A minibinder for a lipocalin-like protein from Prevotellaceae

The target is a lipocalin-like domain-containing protein from Prevotellaceae bacteria. Its binding site spans strands bearing aromatic and charged side chains, the neighboring loops and a short helical stretch.

Target sequence: MKKIVYIVLAVIFIISCSKGRDVKQLIAGDSCQYWYVLTPDSEGKTKYYYYFNRSGKWIALEESYRDQKIRLPEMDDVICEPTWMLRNDTVISMGGLDRSLEIVNDTFLIITTDKYHWTDTLYKVTNPHLLKKLQEVKIP

Starting binder, 68 residues: RRRRRRRRKRLFKKFKKLAKKAAKKLAKTKSDSVTVEFDGLEIEIEKKDGKAIIYYLYNFAWEYARYN

Here is the predicted structure of the unmutated complex.
């Protein structure tokens, strides 16, 4: 009967999340939110994060394995200010590309850019030390 | 074994050229968008100014590099 308990817990989680029906709140929180970005077959040395805020700003961050410092990506001195928006509860536009959004739970998203077969797994950053480190990076 | 920094620099050079190609195609087309190709990927670019094309394609290149 352990499977039934897990199913009930999963349903309670889904009901609690969907009770607000506010996917924007899930992704961006009250003002902004950070997510670990896991890409299949990544080399695993550089760690990647996404920042989303409620005004539609989407910023990538990189953590160097050499010094463990978090920085904006170097893009040949080009200032990129990509945006995000929800088309609906299952489609997110990021950087001008529509992507499939799967909400696994409150802390776990899958975003697939179907056109290019790119899949990212996103985990909400909740660790206080990591959050302080991420928040030290000035978001343009 | 390749250094990630040098590979990324070469990638951005290629995407700078791709941005120029897209801008030329947009200047000649009557359509609201054009398509350019990189590494077997078709990238659709809506009509926009040259800086916005560069911003779009550099962000694309950054994502592309994570998968390749």
């Amino acid at each position: 009967m352990k499977k039934i308990v897990y199913i009930v817990l999963a349903v309670i989680f889904i009901i609690s999340c969907s009770k607000g029906r506010d996917v924007k709140q899930l992704i961006a929180g009250d003002s902004c939110q950070y997510w670990y970005v896991l890409t299949p077959d990544s080399e695993g040395k550089t760690k990647y994060y996404y920042y989303f805020n409620r005004s539609g700003k989407w910023i990538a961050l990189e953590e160097s394995y050499r010094d463990q410092k978090i920085r904006l990506p170097e893009m040949d001195d080009v200032i990129c200010e990509p945006t995000w928006m929800l088309r609906n509860d299952t489609v997110i536009s990021m950087g001008g590309l529509d992507r499939s959004l799967e909400i696994v739970n409150d802390t776990f998203l899958i975003i697939t850019t179907d056109k290019y077969h790119w899949t990212d797994t996103l985990y909400k950053v909740t660790n206080p030390h990591l959050l302080k480190k991420l928040q030290e990076v000035k978001i343009p | 074994r390749r250094r990630r920094r040098r590979r990324r620099k070469r990638l951005f050079k290629k995407f700078k050229k791709l941005a120029k190609k897209a801008a030329k195609k947009l200047a000649k087309t009557k359509s609201d968008s054009v398509t350019v190709e990189f590494d077997g990927l078709e990238i659709e670019i809506e009509k926009k100014d040259g800086k916005a094309i560069i911003y779009y394609l550099y962000n694309f290149a950054w994502e592309y590099a994570r998968y390749n």

All structures and shifts in binding described here come from calculation, not experiment. Each mutant of the binder is built on and compared with the baseline, the best design up to that point.

The first mutant is Glu42Gln/Ile43Pro/Asn59Arg. In the binder's second strand, Glu42 makes backbone hydrogen bonds to target Lys115 and Tyr116, and Ile43 grazes that tyrosine. Asn59, in the second helix, rests on target Pro82. Predicted binding is greatly reduced, and no reliable complex emerges. Proline lacks an amide hydrogen and may distort the strand, though the changes cannot be separated.

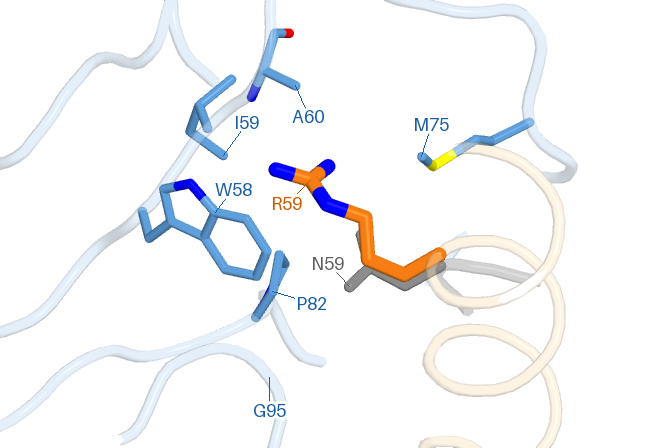
Asn59Arg near target Trp58 and Pro82, with the old side chain gray, the new one orange and target residues blue. Only one of the repeated predictions is pictured each time, with dashes for its possible hydrogen bonds; some don't hold up in repeat predictions, and the text doesn't count them.

Arg8Tyr/Tyr55Trp alters a first-helix salt bridge to target Glu62 and a ring lying against target Val78 and Ile79. It ranks far worse. Tyr8 finds no lasting partner, and Trp55 lies against target Glu81 instead, perhaps too bulky for the old position.

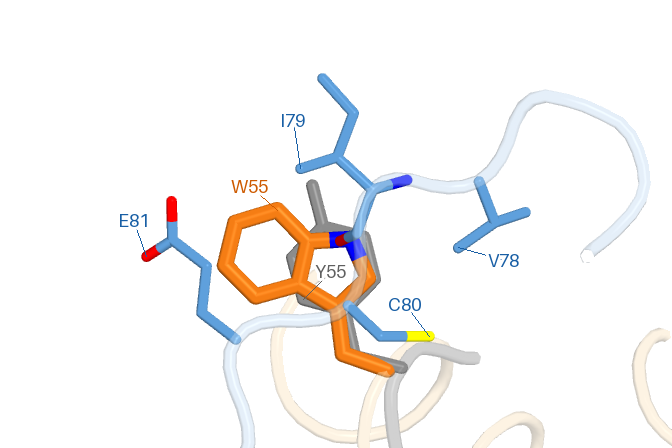
Tyr55Trp with target Val78, Ile79 and Glu81.

Arg4Glu/Ile43Trp replaces two marginal contacts, Arg4 with target Thr46 and Tyr48 and Ile43 with target Tyr116. The calculation strongly disfavors it and cannot place it reliably. Such light contacts do not explain the loss; charge reversal or a disturbed binder fold might.

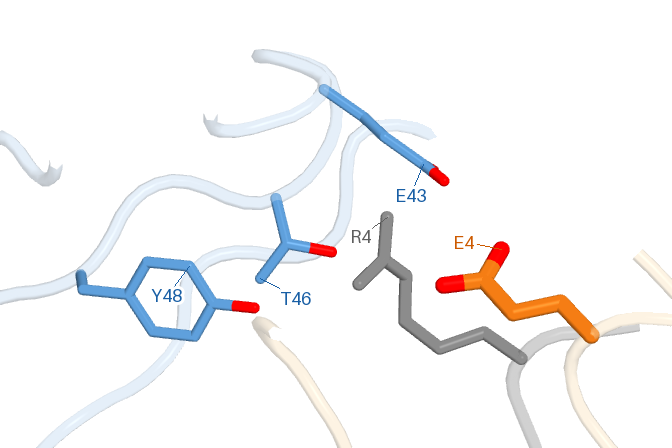
Arg4Glu, overlaid on the baseline pose, near target Glu43, Thr46 and Tyr48.

In Ile43Thr/Ile54Met/Arg66Tyr, the outgoing isoleucines graze target Tyr116 and lean on target Val78, respectively. Binder Arg66 hydrogen-bonds to target Thr39 and Tyr50, lies against Tyr48 and pairs with Asp120. The combination is expected to hurt badly, and its pose is uncertain. Losing the arginine's polar network is one plausible cause.

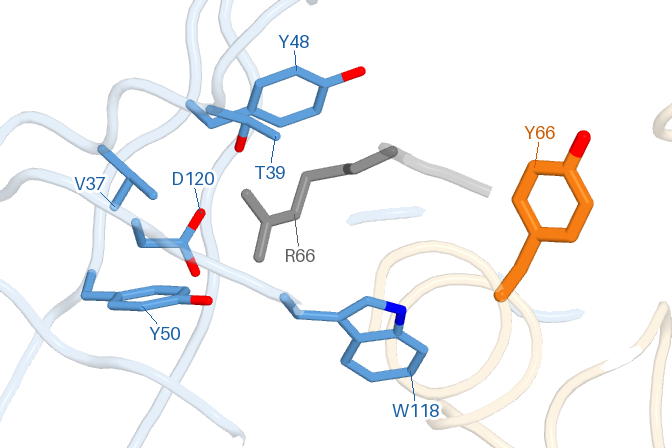
Arg66Tyr, overlaid on the baseline pose, among target Thr39, Tyr48, Tyr50 and Asp120.

Arg8Leu/Trp62Tyr changes both binder residues that bond to target Glu62. Trp62 also fills the space among target Tyr48, Tyr50, Ala60, Pro73 and Met75. Predicted binding is improved, and this becomes the baseline. Leu8 has no persistent contact, while Tyr62 keeps the hydrogen bond and the packing with Pro73 and Met75. Binder Arg5 now pairs with target Glu74, and binder Tyr56 meets target Gly95. The smaller ring may let the binder settle better, but either change could be responsible.

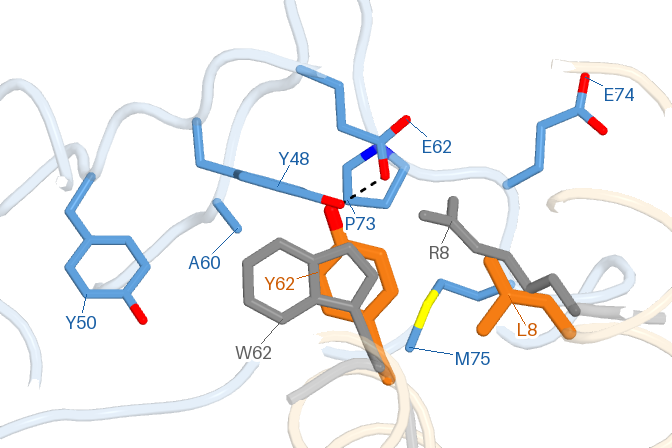
Trp62Tyr and Arg8Leu with target Glu62, Pro73 and Met75.

In Glu44Arg/Phe60Asn, the original glutamate only brushes target Lys115, whereas the phenylalanine nestles against target Leu97, Tyr116 and Trp118. This mutant ranks far worse and has no dependable pose. A small polar amide is probably a poor match for that hydrophobic patch.

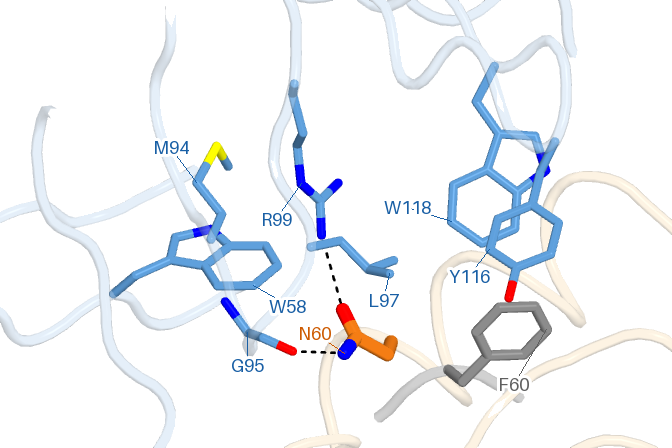
Phe60Asn beside target Leu97, Tyr116 and Trp118.

Phe12Arg/Tyr56Gln/Arg66Tyr affects three places. On the target, Phe12 covers Met75 and Asp76, Tyr56 covers Gly95 and Gly96, and Arg66 engages Tyr48, Tyr50 and Asp120. Predicted binding falls sharply, leaving no trustworthy complex. The loss of two packing rings and a salt bridge may add up.

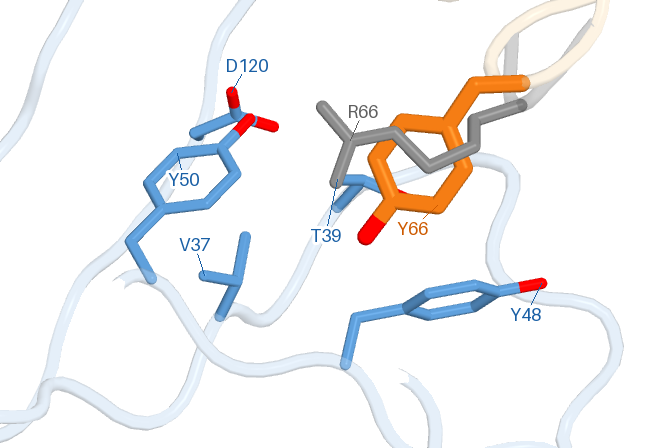
Arg66Tyr near target Tyr48, Tyr50 and Asp120.

Phe60Met/Glu63Tyr/Tyr67Lys changes three residues that touch target Trp118. Glu63 also pairs with target Arg99, and Tyr67 hydrogen-bonds to target Asp120. The mutant is heavily disfavored by the calculation, with its placement unresolved. Flexible chains may cover the tryptophan less well than rings do, and the partner for Arg99 is gone.

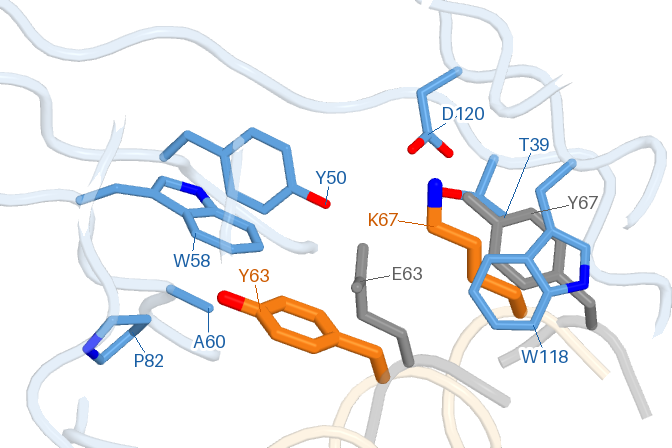
Glu63Tyr and Tyr67Lys, overlaid on the baseline pose, near target Trp118 and Asp120.

Arg5Lys/Arg66Tyr replaces the arginines paired with target Glu74 and Asp120. It ranks worse. Lys5 preserves its salt bridge, whereas Tyr66 lies against target Thr39 and Tyr48 without the bonds to Tyr50 and Asp120. This points to position 66 as the likelier cause, consistent with both earlier mutants carrying Tyr66.

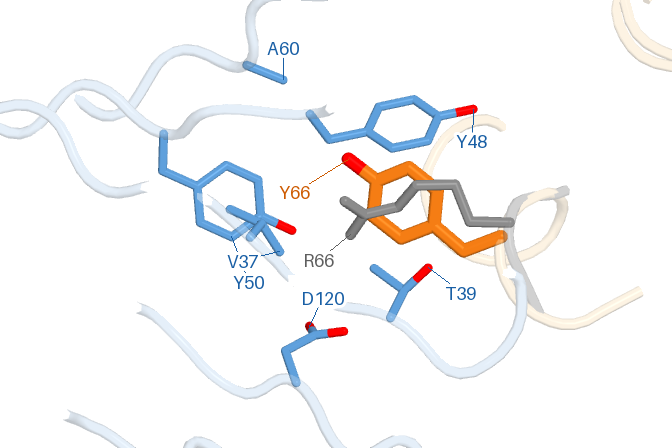
Arg66Tyr with target Thr39, Tyr48, Tyr50 and Asp120.

In Arg1Met/Tyr67His, the outgoing arginine touches the target's Arg66, and the tyrosine contacts target Thr39, Trp118 and Asp120. Predicted binding is essentially unchanged, so the baseline stands. Met1 moves to target Thr46. His67 keeps the tyrosine's partners and its hydrogen bond to Asp120, suggesting that either polar ring can serve.

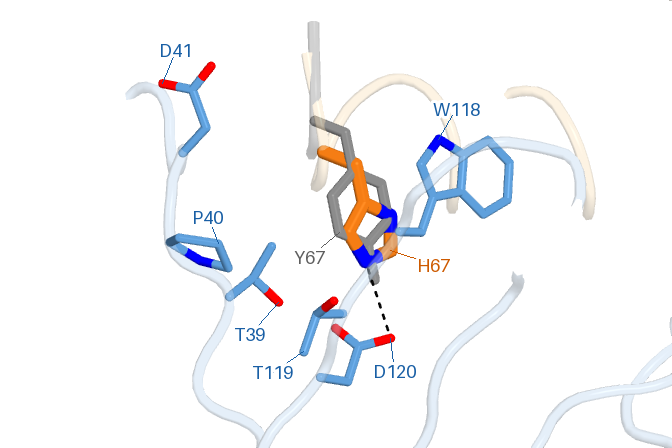
Tyr67His beside target Thr39, Trp118 and Asp120.

Glu42Asp/Tyr55Phe/Tyr62Lys involves the strand bonded to target Lys115 and Tyr116, the ring on target Val78 and Ile79, and the ring bonded to target Glu62. These changes are expected to hurt greatly. Asp42 keeps the backbone bonds, but Phe55 retains only Ile79 and Lys62 only target Met75. Despite its charge, the lysine does not pair with Glu62, so shape may matter more here.

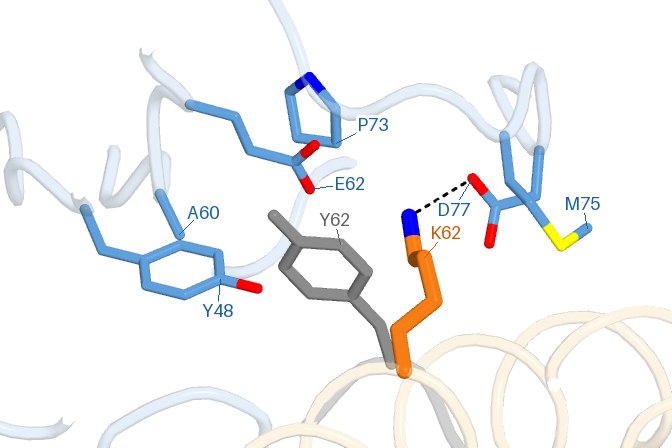
Tyr62Lys among target Glu62, Pro73 and Met75.

The next mutant is Arg4Lys/Phe12Tyr/Leu41Arg. In the current baseline, Arg4 bonds to target Tyr48 and Glu62, Phe12 rests on target Met75 and Asp76, and Leu41 on target Tyr116. It ranks far worse, without a credible pose. Putting a charge in the leucine's hydrophobic place may contribute, as may losing the arginine's bonds.

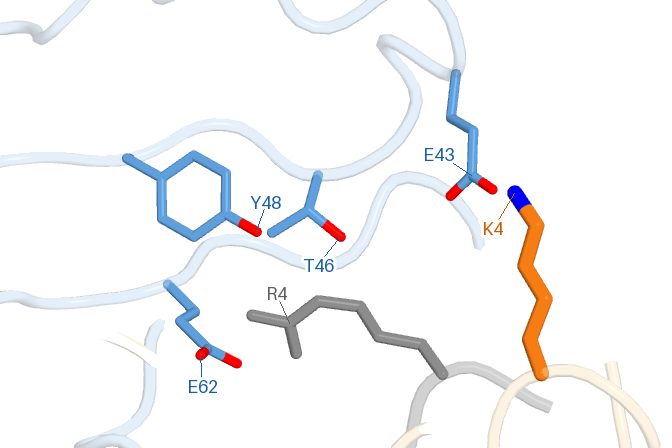
Arg4Lys, overlaid on the baseline pose, near target Tyr48 and Glu62.

Tyr55Thr/Tyr58Met/Tyr67His replaces three tyrosines of the second helix. On the target, Tyr55 touches Val78 and Ile79, Tyr58 touches Met75 and Val78, and Tyr67 touches Thr39, Trp118 and Asp120. The calculation favors this mutant, which becomes the baseline. Thr55 meets target Cys80, while Met58 and His67 keep their predecessors' partners. Binder Lys16 gains a salt bridge and a hydrogen bond to the backbone of target Asp76. Since His67 appeared earlier in a neutral mutant, the gain may come from slimmer side chains fitting this target loop.

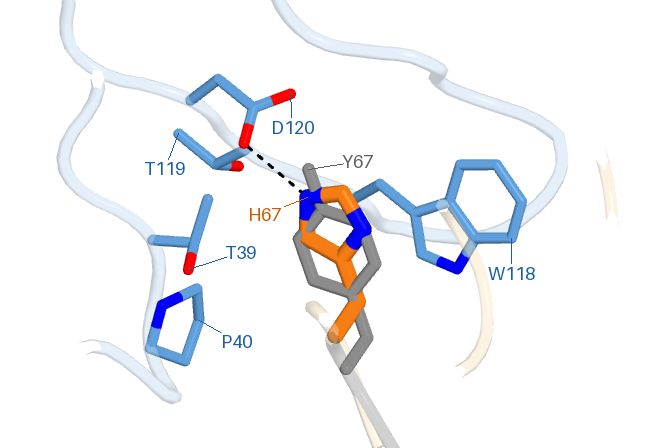
Tyr67His with target Thr39, Trp118 and Asp120.

Leu8Arg/Ile54Gln/Tyr62Trp restores two starting residues and alters the isoleucine on target Val78. Leu8 has no stable partner, and Tyr62 bonds to target Glu62. Predicted binding is reduced. Gln54 still touches Val78, and Arg8 and Trp62 regain their old contacts, but binder Arg4 loses target Tyr48 and Glu62. The two arginines may compete for one carboxylate, although the polar Gln54 could also be costly.

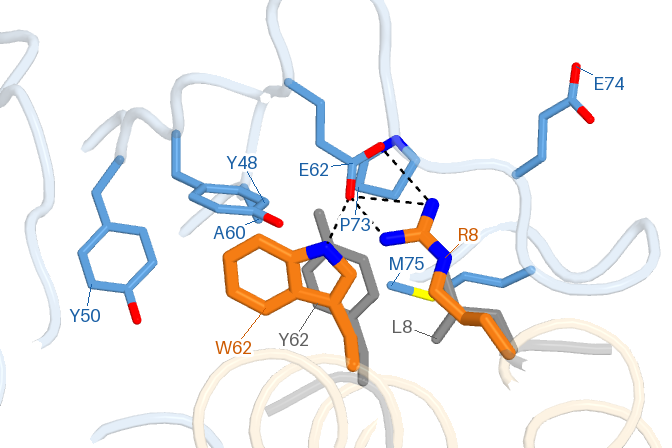
Tyr62Trp and Leu8Arg around target Tyr48, Glu62 and Met75.

Phe12Tyr/Tyr62Asn/His67Met changes the ring on target Met75 and Asp76, and the rings bonded to target Glu62 and Asp120. It is expected to hurt. Tyr12 keeps its packing, but Asn62 touches only Met75 and Met67 only target Trp118. Both hydrogen bonds disappear, as does binder Arg66's salt bridge, which probably accounts for the decline.

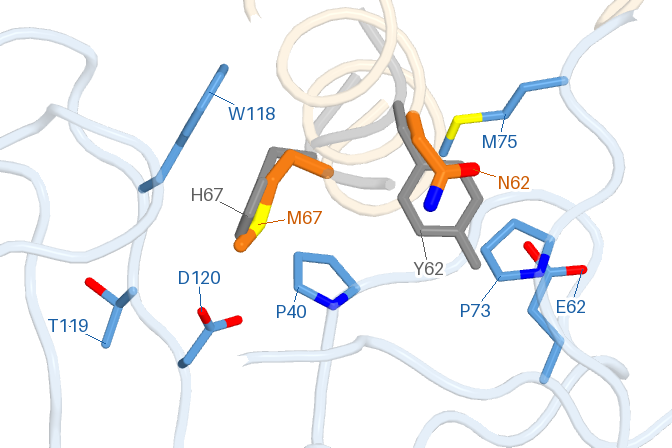
Tyr62Asn and His67Met near target Glu62, Met75, Trp118 and Asp120.

Arg4Lys/Tyr62Phe makes conservative changes to the two residues now bonded to target Glu62. The mutant ranks worse. Phe62 packs against target Tyr48, Pro73 and Met75 but has no hydroxyl to donate, and Lys4 drifts toward target Glu43 and Gly44. Leaving Glu62 without either partner is the likely cost.

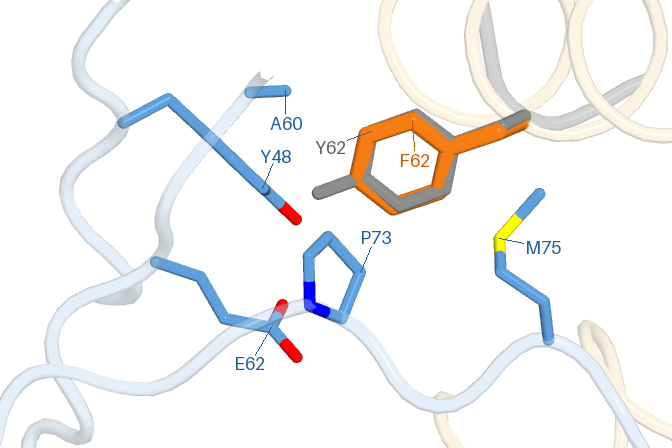
Tyr62Phe with target Tyr48, Glu62, Pro73 and Met75.

The best design is therefore Arg8Leu/Tyr55Thr/Tyr58Met/Trp62Tyr/Tyr67His. It ranks far better than the start, and its interface is predicted with confidence.

Final binder: RRRRRRRLKRLFKKFKKLAKKAAKKLAKTKSDSVTVEFDGLEIEIEKKDGKAIITYLMNFAYEYARHN

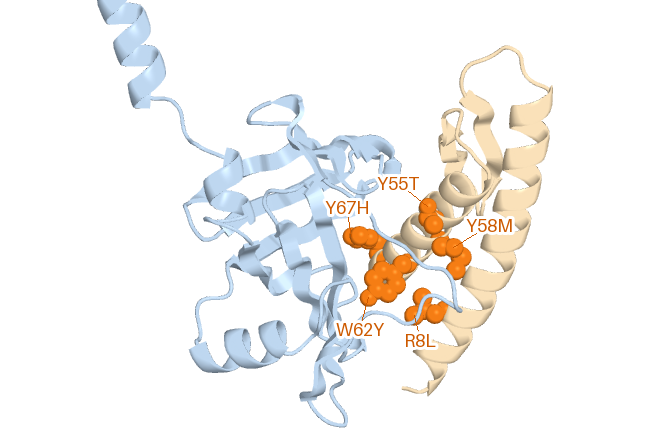
The final complex, with the target pale blue, the binder pale orange and side chains that differ from the start as orange spheres.

The predictions favor an interface carried mainly by the binder's second helix, though every preference is inferred from combined changes. Position 62 suits tyrosine, which both packs and donates a hydrogen bond to target Glu62. Phe60 covers the hydrophobic patch at target Leu97, Tyr116 and Trp118, and Glu63 pairs with target Arg99. Arginine at 66 and histidine or tyrosine at 67 satisfy target Asp120. Along the target loop from Met75 to Cys80, the calculation prefers Ile54 with the slimmer Thr55 and Met58.

Support comes from binder Arg4 at target Glu62, Phe12 and Lys16 at target Asp76, and Leu41 and the backbone of Glu42 at target Tyr116. The predictions argue against tyrosine at 66, tryptophan at 55, a residue at 62 lacking either ring or donor, polar replacements for Leu41 or Phe60, and disturbing Ile43, despite its slight contact with the target.